# Substitutions in a minibinder against TusB

The binder covers a surface of TusB made of strand edges, neighbouring helices and short loops, where hydrophobic side chains lie beside charged ones and exposed backbone. The target is the sulfurtransferase complex subunit TusB from a Pseudomonadales bacterium, possibly a single domain of it, and the binder has 87 residues.

Target sequence: MSTLHIINKQLPAQGLSACLRVMRPGDAILLIEDGVYLCATEPIAALPDTVHCHVLQEDLQARGLALPVAADNCQMVNYTGFVTLVCSHSRSLGWC

Starting binder: GRRLRLTDEDTGAEFDVDLDDLDFEPDSKGKPVELAKGKVRVAYPAISPDGNAAAVRFHEEFDDDEERPRMLVVRKDGKPYRATLLQ

A model of the two together, with the target as the first chain:
């Protein structure tokens, strides 16, 4: 069993820490909607290479954001990549 | 119920869903999650190549006539289909 953790809001530091504490091997993070603002934050930038973080390109574009080169730990996905992530995890958990 | 035919505009794939017949995952705090009982307006769904999952952005009307953007993730993982609603 693996979980896709979907974050659609700018969580406070405690909320993001709660997500990171419950992640198991094989889990991934997907940032969508206002959650895309987290991609440039220190907790996301400090993720170990074993934690996969993705950000929805369409939501970055809608906000006029670009993924900075220094955010190596976040990979952009489009809507097709979004549904591929859904299929590759047995469940999804929303963080608000 | 509120039945929708979702079409992936890039691939032409279709995904039929009854919004009133979904098994919603609780939110991260374990609270139950439900769709409002109003009308919905769908924008740009994506459907997996095998047709077994969809990601849907839509606007949901609430009892006070407000619309709110929502993201719905649905898996054909038995009946009712499993769903995650992001608020």

All structures and outcomes here are computed, so each verdict reflects a prediction and not a laboratory measurement. Each candidate is built on the best design so far, called the working design, and compared with it.

## The target's C-terminal strand and nearby helix

The first candidate carries S28A. Binder Ser28, in a loop, forms a backbone-to-backbone hydrogen bond with target Gly94 and rests against Trp95. The substitution is predicted to boost binding and enters the working design. Alanine keeps both contacts, while binder Tyr44 gains contact with target Tyr79, and binder Leu86 with target Asn8. A backbone bond needs no hydroxyl, and a methyl group probably suits the tryptophan ring better.

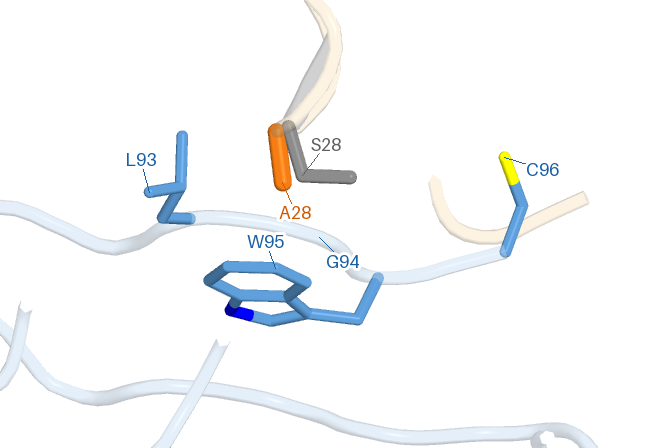
S28A beside target Leu93, Gly94, Trp95 and Cys96, with the old side chain gray, the new one orange and target residues blue. Each close-up shows one of several predicted models, with close polar atoms joined by dashes; the description keeps to bonds found in a majority of the models.

K29Q changes the next loop residue, a lysine with no lasting contact with the target. Predicted binding is unchanged, and Lys29 stays. Glutamine only grazes target Trp95, apparently too lightly to matter.

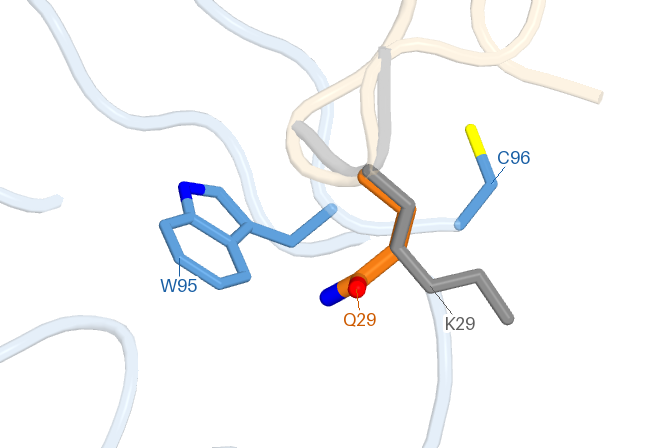
K29Q with target Trp95 and Cys96.

In the binder's third strand, I47V shortens an isoleucine that just brushes target Val83. This makes no appreciable difference to predicted binding and is set aside. Valine brushes the same residue, so the missing carbon seems to contribute little.

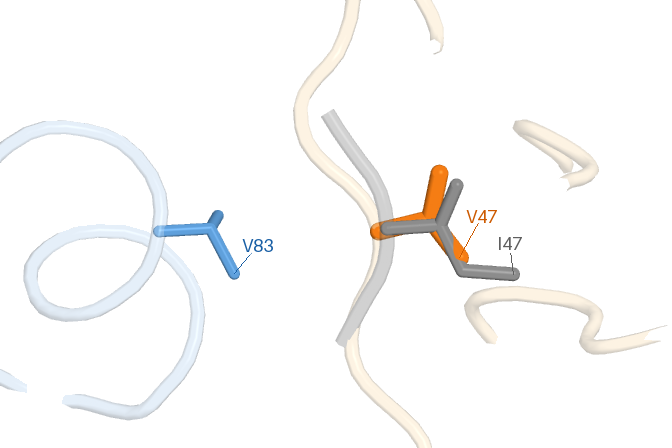
I47V near target Val83.

T84H alters the sixth strand, where binder Thr84 lies against target Ser92 and hydrogen-bonds to its backbone. Predicted binding is sharply reduced. The binder can no longer be placed reliably, leaving no new contacts to interpret. A ring may be too bulky for a spot where the small threonine approaches the target's backbone.

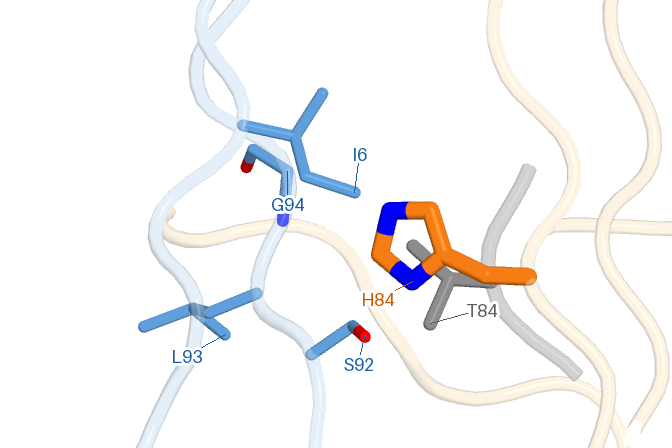
T84H with target Ile6, Ser92, Leu93 and Gly94.

A46Q puts a longer, polar side chain in the third strand, where binder Ala46 sits against target Tyr79. It is predicted to diminish binding. Glutamine still meets Tyr79, but binder Tyr44 loses that ring, binder Met71 loses target Ile32, and binder Arg82 loses its bond to the target's Ser90 backbone. These scattered losses suggest that the extra length nudges the binder out of position.

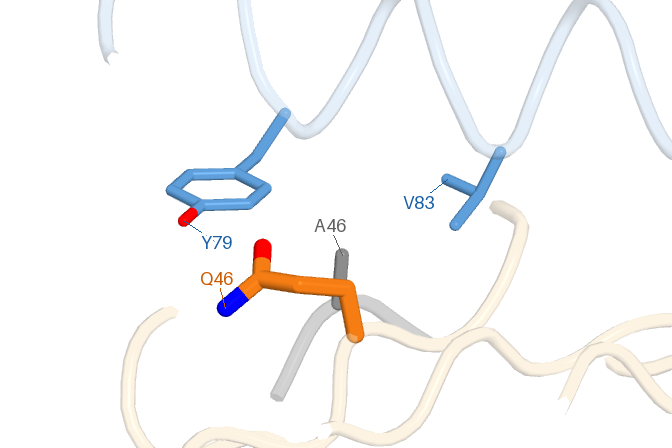
A46Q beside target Tyr79 and Val83.

A55V enlarges an alanine in the binder's fourth strand that touches target Phe82. Predicted binding is improved, and Val55 joins the working design. Valine reaches Tyr79 and Val83 as well as Phe82, and binder Met71 also gains contact with Tyr79. The branched side chain, well suited to a strand, likely fills space that alanine leaves against this hydrophobic helix face.

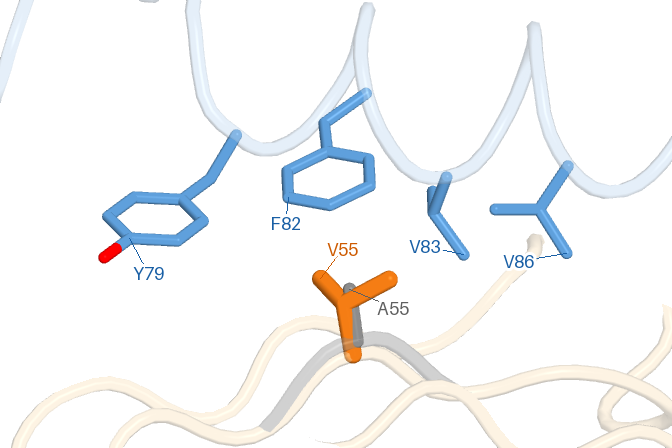
A55V among target Tyr79, Phe82, Val83 and Val86.

## The binder's fifth and sixth strands and nearby loops

G78L adds a side chain to a binder loop glycine that makes no consistent target contact. Predicted binding is reduced, so glycine stays. Leucine makes no such contact either, and the interface offers no explanation. The loop may need a backbone shape that glycine adopts more easily.

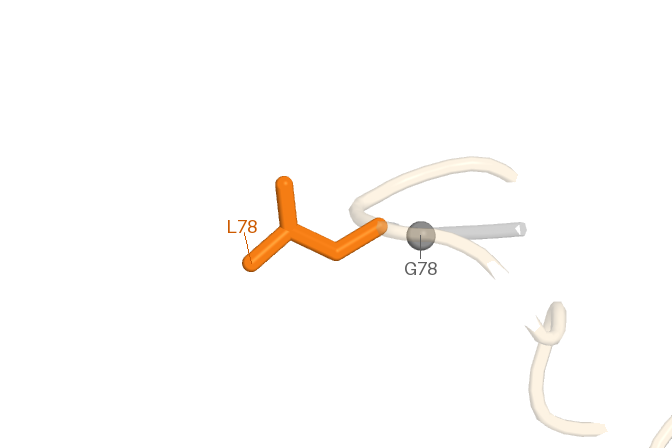
G78L, with no target residue close enough to draw.

The next candidate combines E25D and R75K. Binder Glu25, in a loop, skims target Arg91 and Ser92. Binder Arg75, in the fifth strand, hydrogen-bonds to Ser92 and the backbones of Val86 and His89, and lies along Val86, Ser90 and Arg91. The pair is predicted to diminish binding greatly, and no dependable arrangement of the complex emerges. Both charges are preserved, so reach or geometry may matter, although the two substitutions cannot be judged separately.

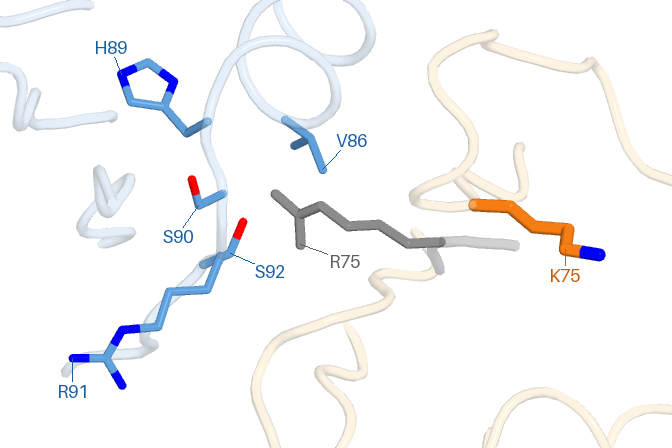
R75K with target Val86, His89, Ser90, Arg91 and Ser92.

L86I reshapes a sixth-strand leucine that nestles against target Ile6, Asn8, Ile32 and Gly94. Predicted binding holds level, and leucine is retained. Isoleucine gives up Gly94 but keeps the rest, suggesting that this patch accepts more than one hydrophobic shape.

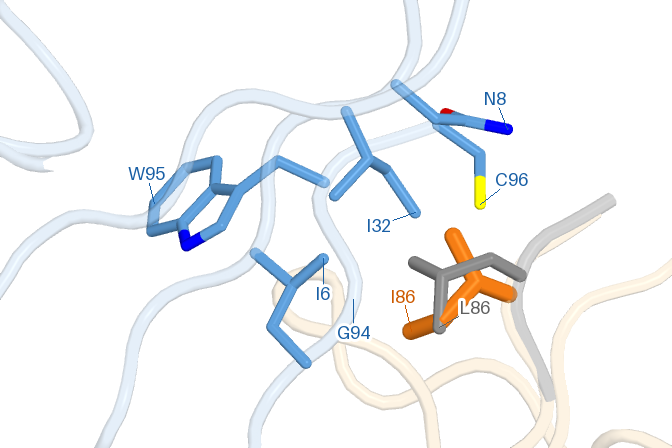
L86I with target Ile6, Asn8, Ile32, Gly94, Trp95 and Cys96.

R75M and L86M together replace the binder arginine bonded to target Val86, His89 and Ser92 and the leucine lying over Ile6, Asn8, Ile32 and Gly94. Predicted binding is reduced. Met86 preserves the leucine's contacts, whereas Met75 has no hydrogen bonds and touches only Val86. Binder Val55 also loses target Tyr79. Position 75 is the likelier cause, though this pairing cannot establish that.

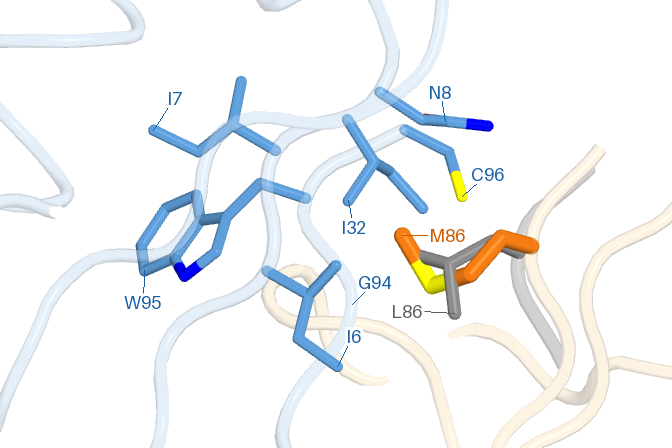
L86M with target Ile6, Ile7, Asn8, Ile32, Gly94, Trp95 and Cys96.

R75Y with R82G exchanges both binder arginines facing the target's Val86 to Ser92 stretch, Arg82 being the sixth-strand residue that bonds to the Ser90 backbone. Predicted binding falls steeply, and the binder's placement becomes uncertain. Losing both hydrogen-bond donors may loosen this edge, and glycine could also weaken the strand.

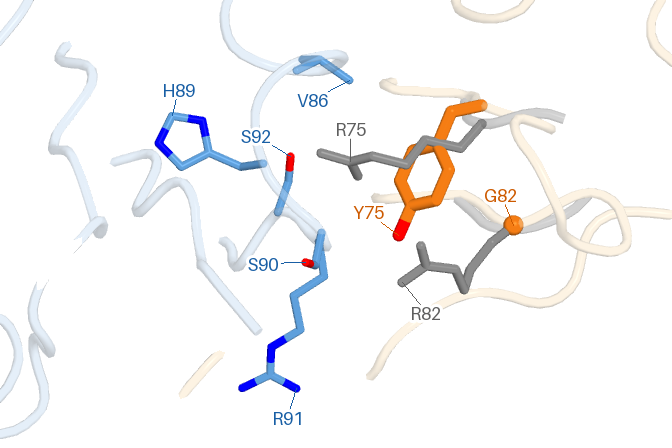
R75Y and R82G with target Val86, His89, Ser90, Arg91 and Ser92.

K76A trims a binder loop lysine that does not regularly meet the target. With predicted binding unchanged, the working design keeps Lys76. Alanine also stays clear, so this side chain appears to play little part in the interface.

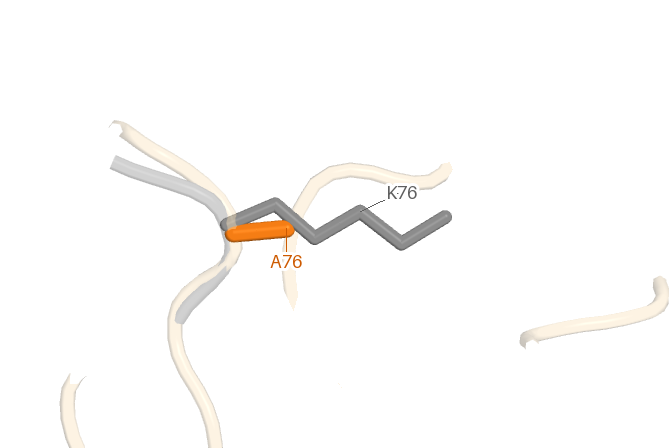
K76A, with no target residue near enough to show.

L86V shortens the binder leucine that covers target Ile6, Asn8, Ile32 and Gly94. Predicted binding is about the same, and the substitution is not adopted. Valine holds only Ile6 and Asn8, while binder Thr84 picks up target Leu93. That contact may offset the loss, or the patch may simply be tolerant.

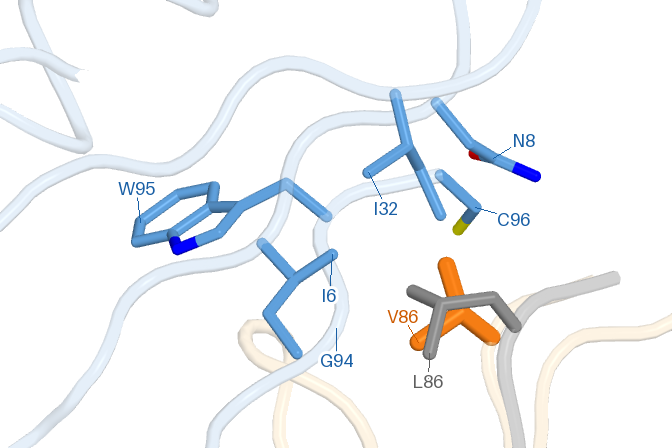
L86V with target Ile6, Asn8, Ile32, Gly94, Trp95 and Cys96.

R75Y now appears alone, replacing the binder arginine that bonds to target Ser92 and the Val86 and His89 backbones. It is predicted to diminish binding strongly. Tyrosine keeps most of the contacts, missing only the His89 bond. Since the methionine candidate loses more contacts yet suffers less, lost hydrogen bonds cannot be the whole explanation. A rigid ring may fit poorly where arginine can bend.

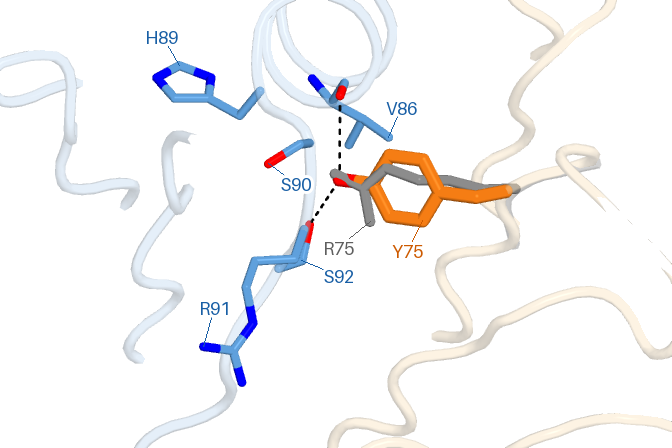
R75Y with target Val86, His89, Ser90, Arg91 and Ser92.

D27N removes the charge from a binder loop aspartate that lightly touches target Leu93 and Gly94. Predicted binding is unchanged, and Asp27 remains. Asparagine adds only a glancing contact with Cys96, so the charge seems unimportant here.

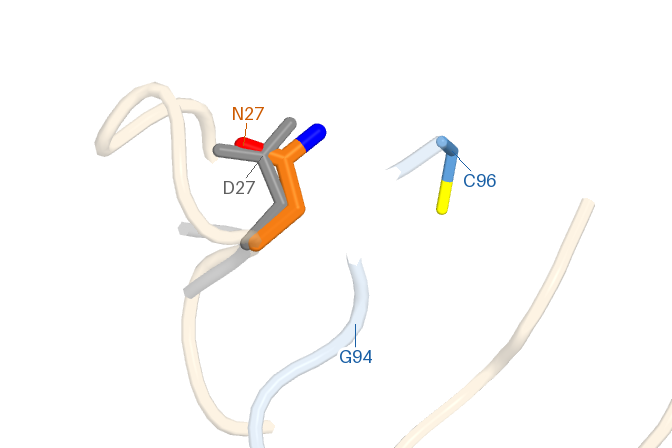
D27N beside target Gly94 and Cys96.

## Around target Glu33 and Tyr79

One candidate pairs I47V with M71H. Binder Ile47 brushes target Val83, and Met71, in the fifth strand, lies against target Ile32, Tyr79 and Phe82. Predicted binding is improved, and both substitutions pass into the working design.

Val47 still only brushes Val83. His71 retains the methionine's partners, hydrogen-bonds to Glu33 and Tyr79, and adds a backbone-mediated bond with Glu33. Binder Arg57 loses its salt bridge to Glu33 but settles against Tyr79, and binder Leu86 loses Gly94. Binder Arg68 forms a salt bridge with target Asp34 while approaching the like-charged Arg63. Because I47V alone was neutral on an earlier design, histidine probably supplies the gain, with a ring that can both pack and hydrogen-bond where hydrophobic and polar surfaces meet.

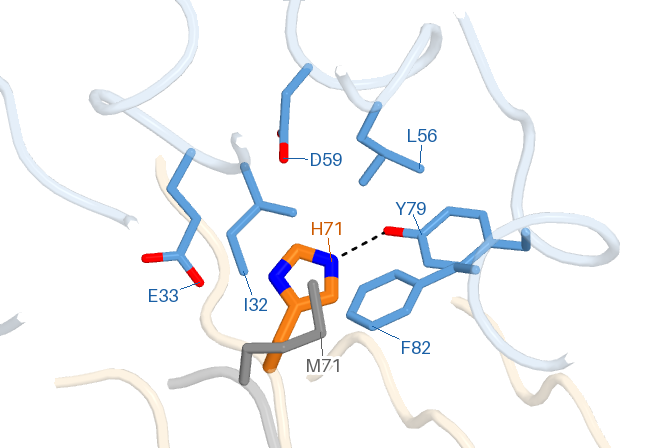
M71H among target Ile32, Glu33, Leu56, Asp59, Tyr79 and Phe82.

P69L replaces a binder loop proline that grazes target Glu33. It leaves predicted binding essentially where it was and is not kept. Leucine grazes Glu33 too, and binder Asp10 gains a hydrogen bond to target Thr80. Binder Arg68 loses both its Asp34 salt bridge and its unfavorable approach to Arg63, so these changes may cancel.

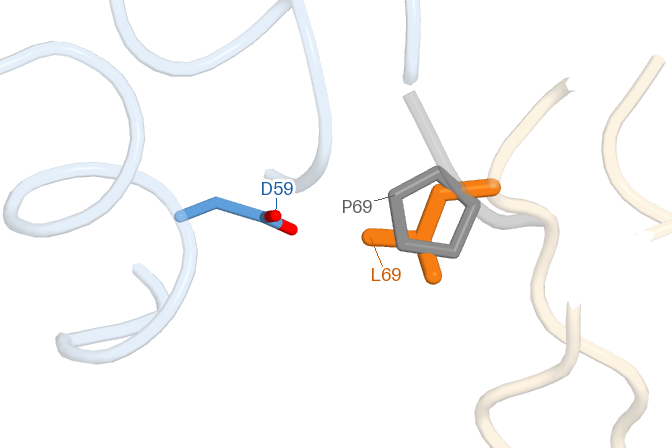
P69L near target Asp59.

## The binder loop beside target Trp95

E14V and K29R change binder residues in the second strand and this loop, neither in sustained contact with the target. Together they are predicted to diminish binding severely. The new side chains also stay clear, but binder Ala28 loses its Gly94 backbone bond and its contacts with Leu93 and Trp95. Binder Pro45 and Arg70 newly touch target Tyr79 and Glu33, respectively. The loop appears to have pulled away, though which substitution causes this is unresolved.

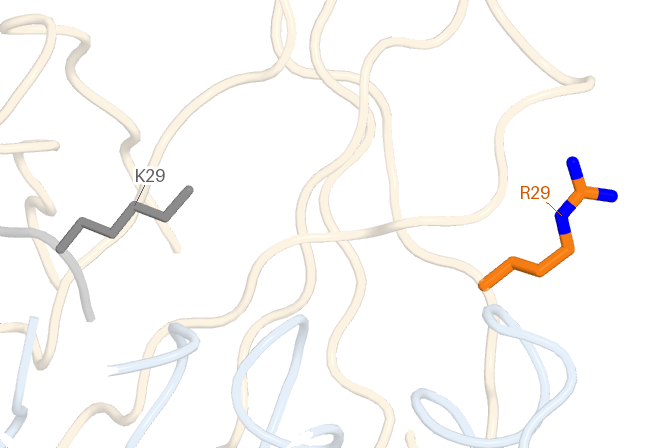
K29R, with the old binder laid onto the new pose and no target residue close enough to draw.

D27V comes with R75H. Binder Asp27 skims target Leu93, Gly94 and Cys96, while Arg75 bonds to Ser92 and the Val86 and His89 backbones and rests against Val86 and Arg91. Predicted binding is greatly reduced. His75 keeps the backbone bonds and the Val86 contact but loses Arg91 and Ser92. Val27 drifts off the target, and binder Ala28 again lets go of Leu93, Gly94 and Trp95. Either substitution, or both, could be responsible.

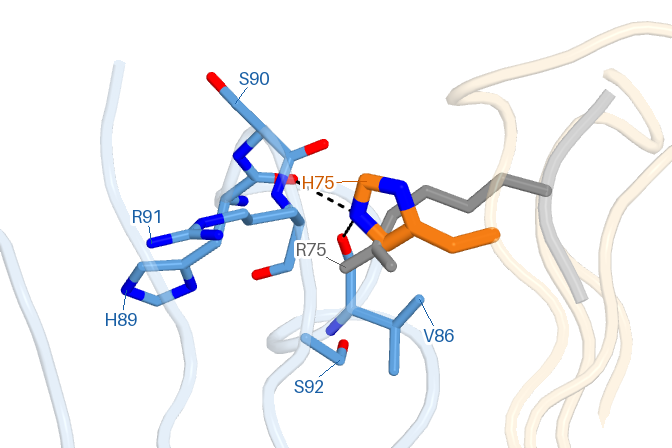
R75H with target Val86, His89, Ser90, Arg91 and Ser92.

## What the target wants from a binder

The best design overall carries S28A, I47V, A55V and M71H. Its predicted binding is greatly improved over the start, and its interface is modelled with confidence.

Final binder: GRRLRLTDEDTGAEFDVDLDDLDFEPDAKGKPVELAKGKVRVAYPAVSPDGNAAVVRFHEEFDDDEERPRHLVVRKDGKPYRATLLQ

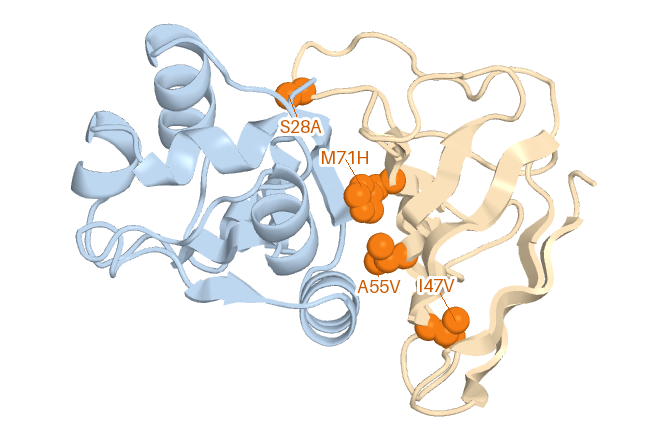
The final complex, with the target pale blue, the binder pale orange and side chains that differ from the start as orange spheres.

The predictions favor compact hydrophobic side chains against the target helix bearing Tyr79, Phe82 and Val83, with alanine at binder position 46 and valine at 55. Binder Tyr44 and Val73 extend this cover, and Arg57 bonds to target Asp59 and Tyr79, though none of these was varied. Beside target Glu33, they favor histidine at 71, which combines packing with hydrogen bonds.

Along the target's C-terminal strand, they favor alanine at binder position 28, with its backbone bonded to Gly94, a small threonine at 84, and arginine at 75. Every candidate lacking that arginine has weaker predicted binding, although only tyrosine was tried alone. Position 86 needs less precision, accepting leucine, isoleucine or valine.

The predictions argue against added bulk at binder positions 46 and 84, leucine in place of Gly78, and combinations that pull Ala28 off the target. Conservative changes at the rim, such as D27N or K29Q, offer no predicted benefit.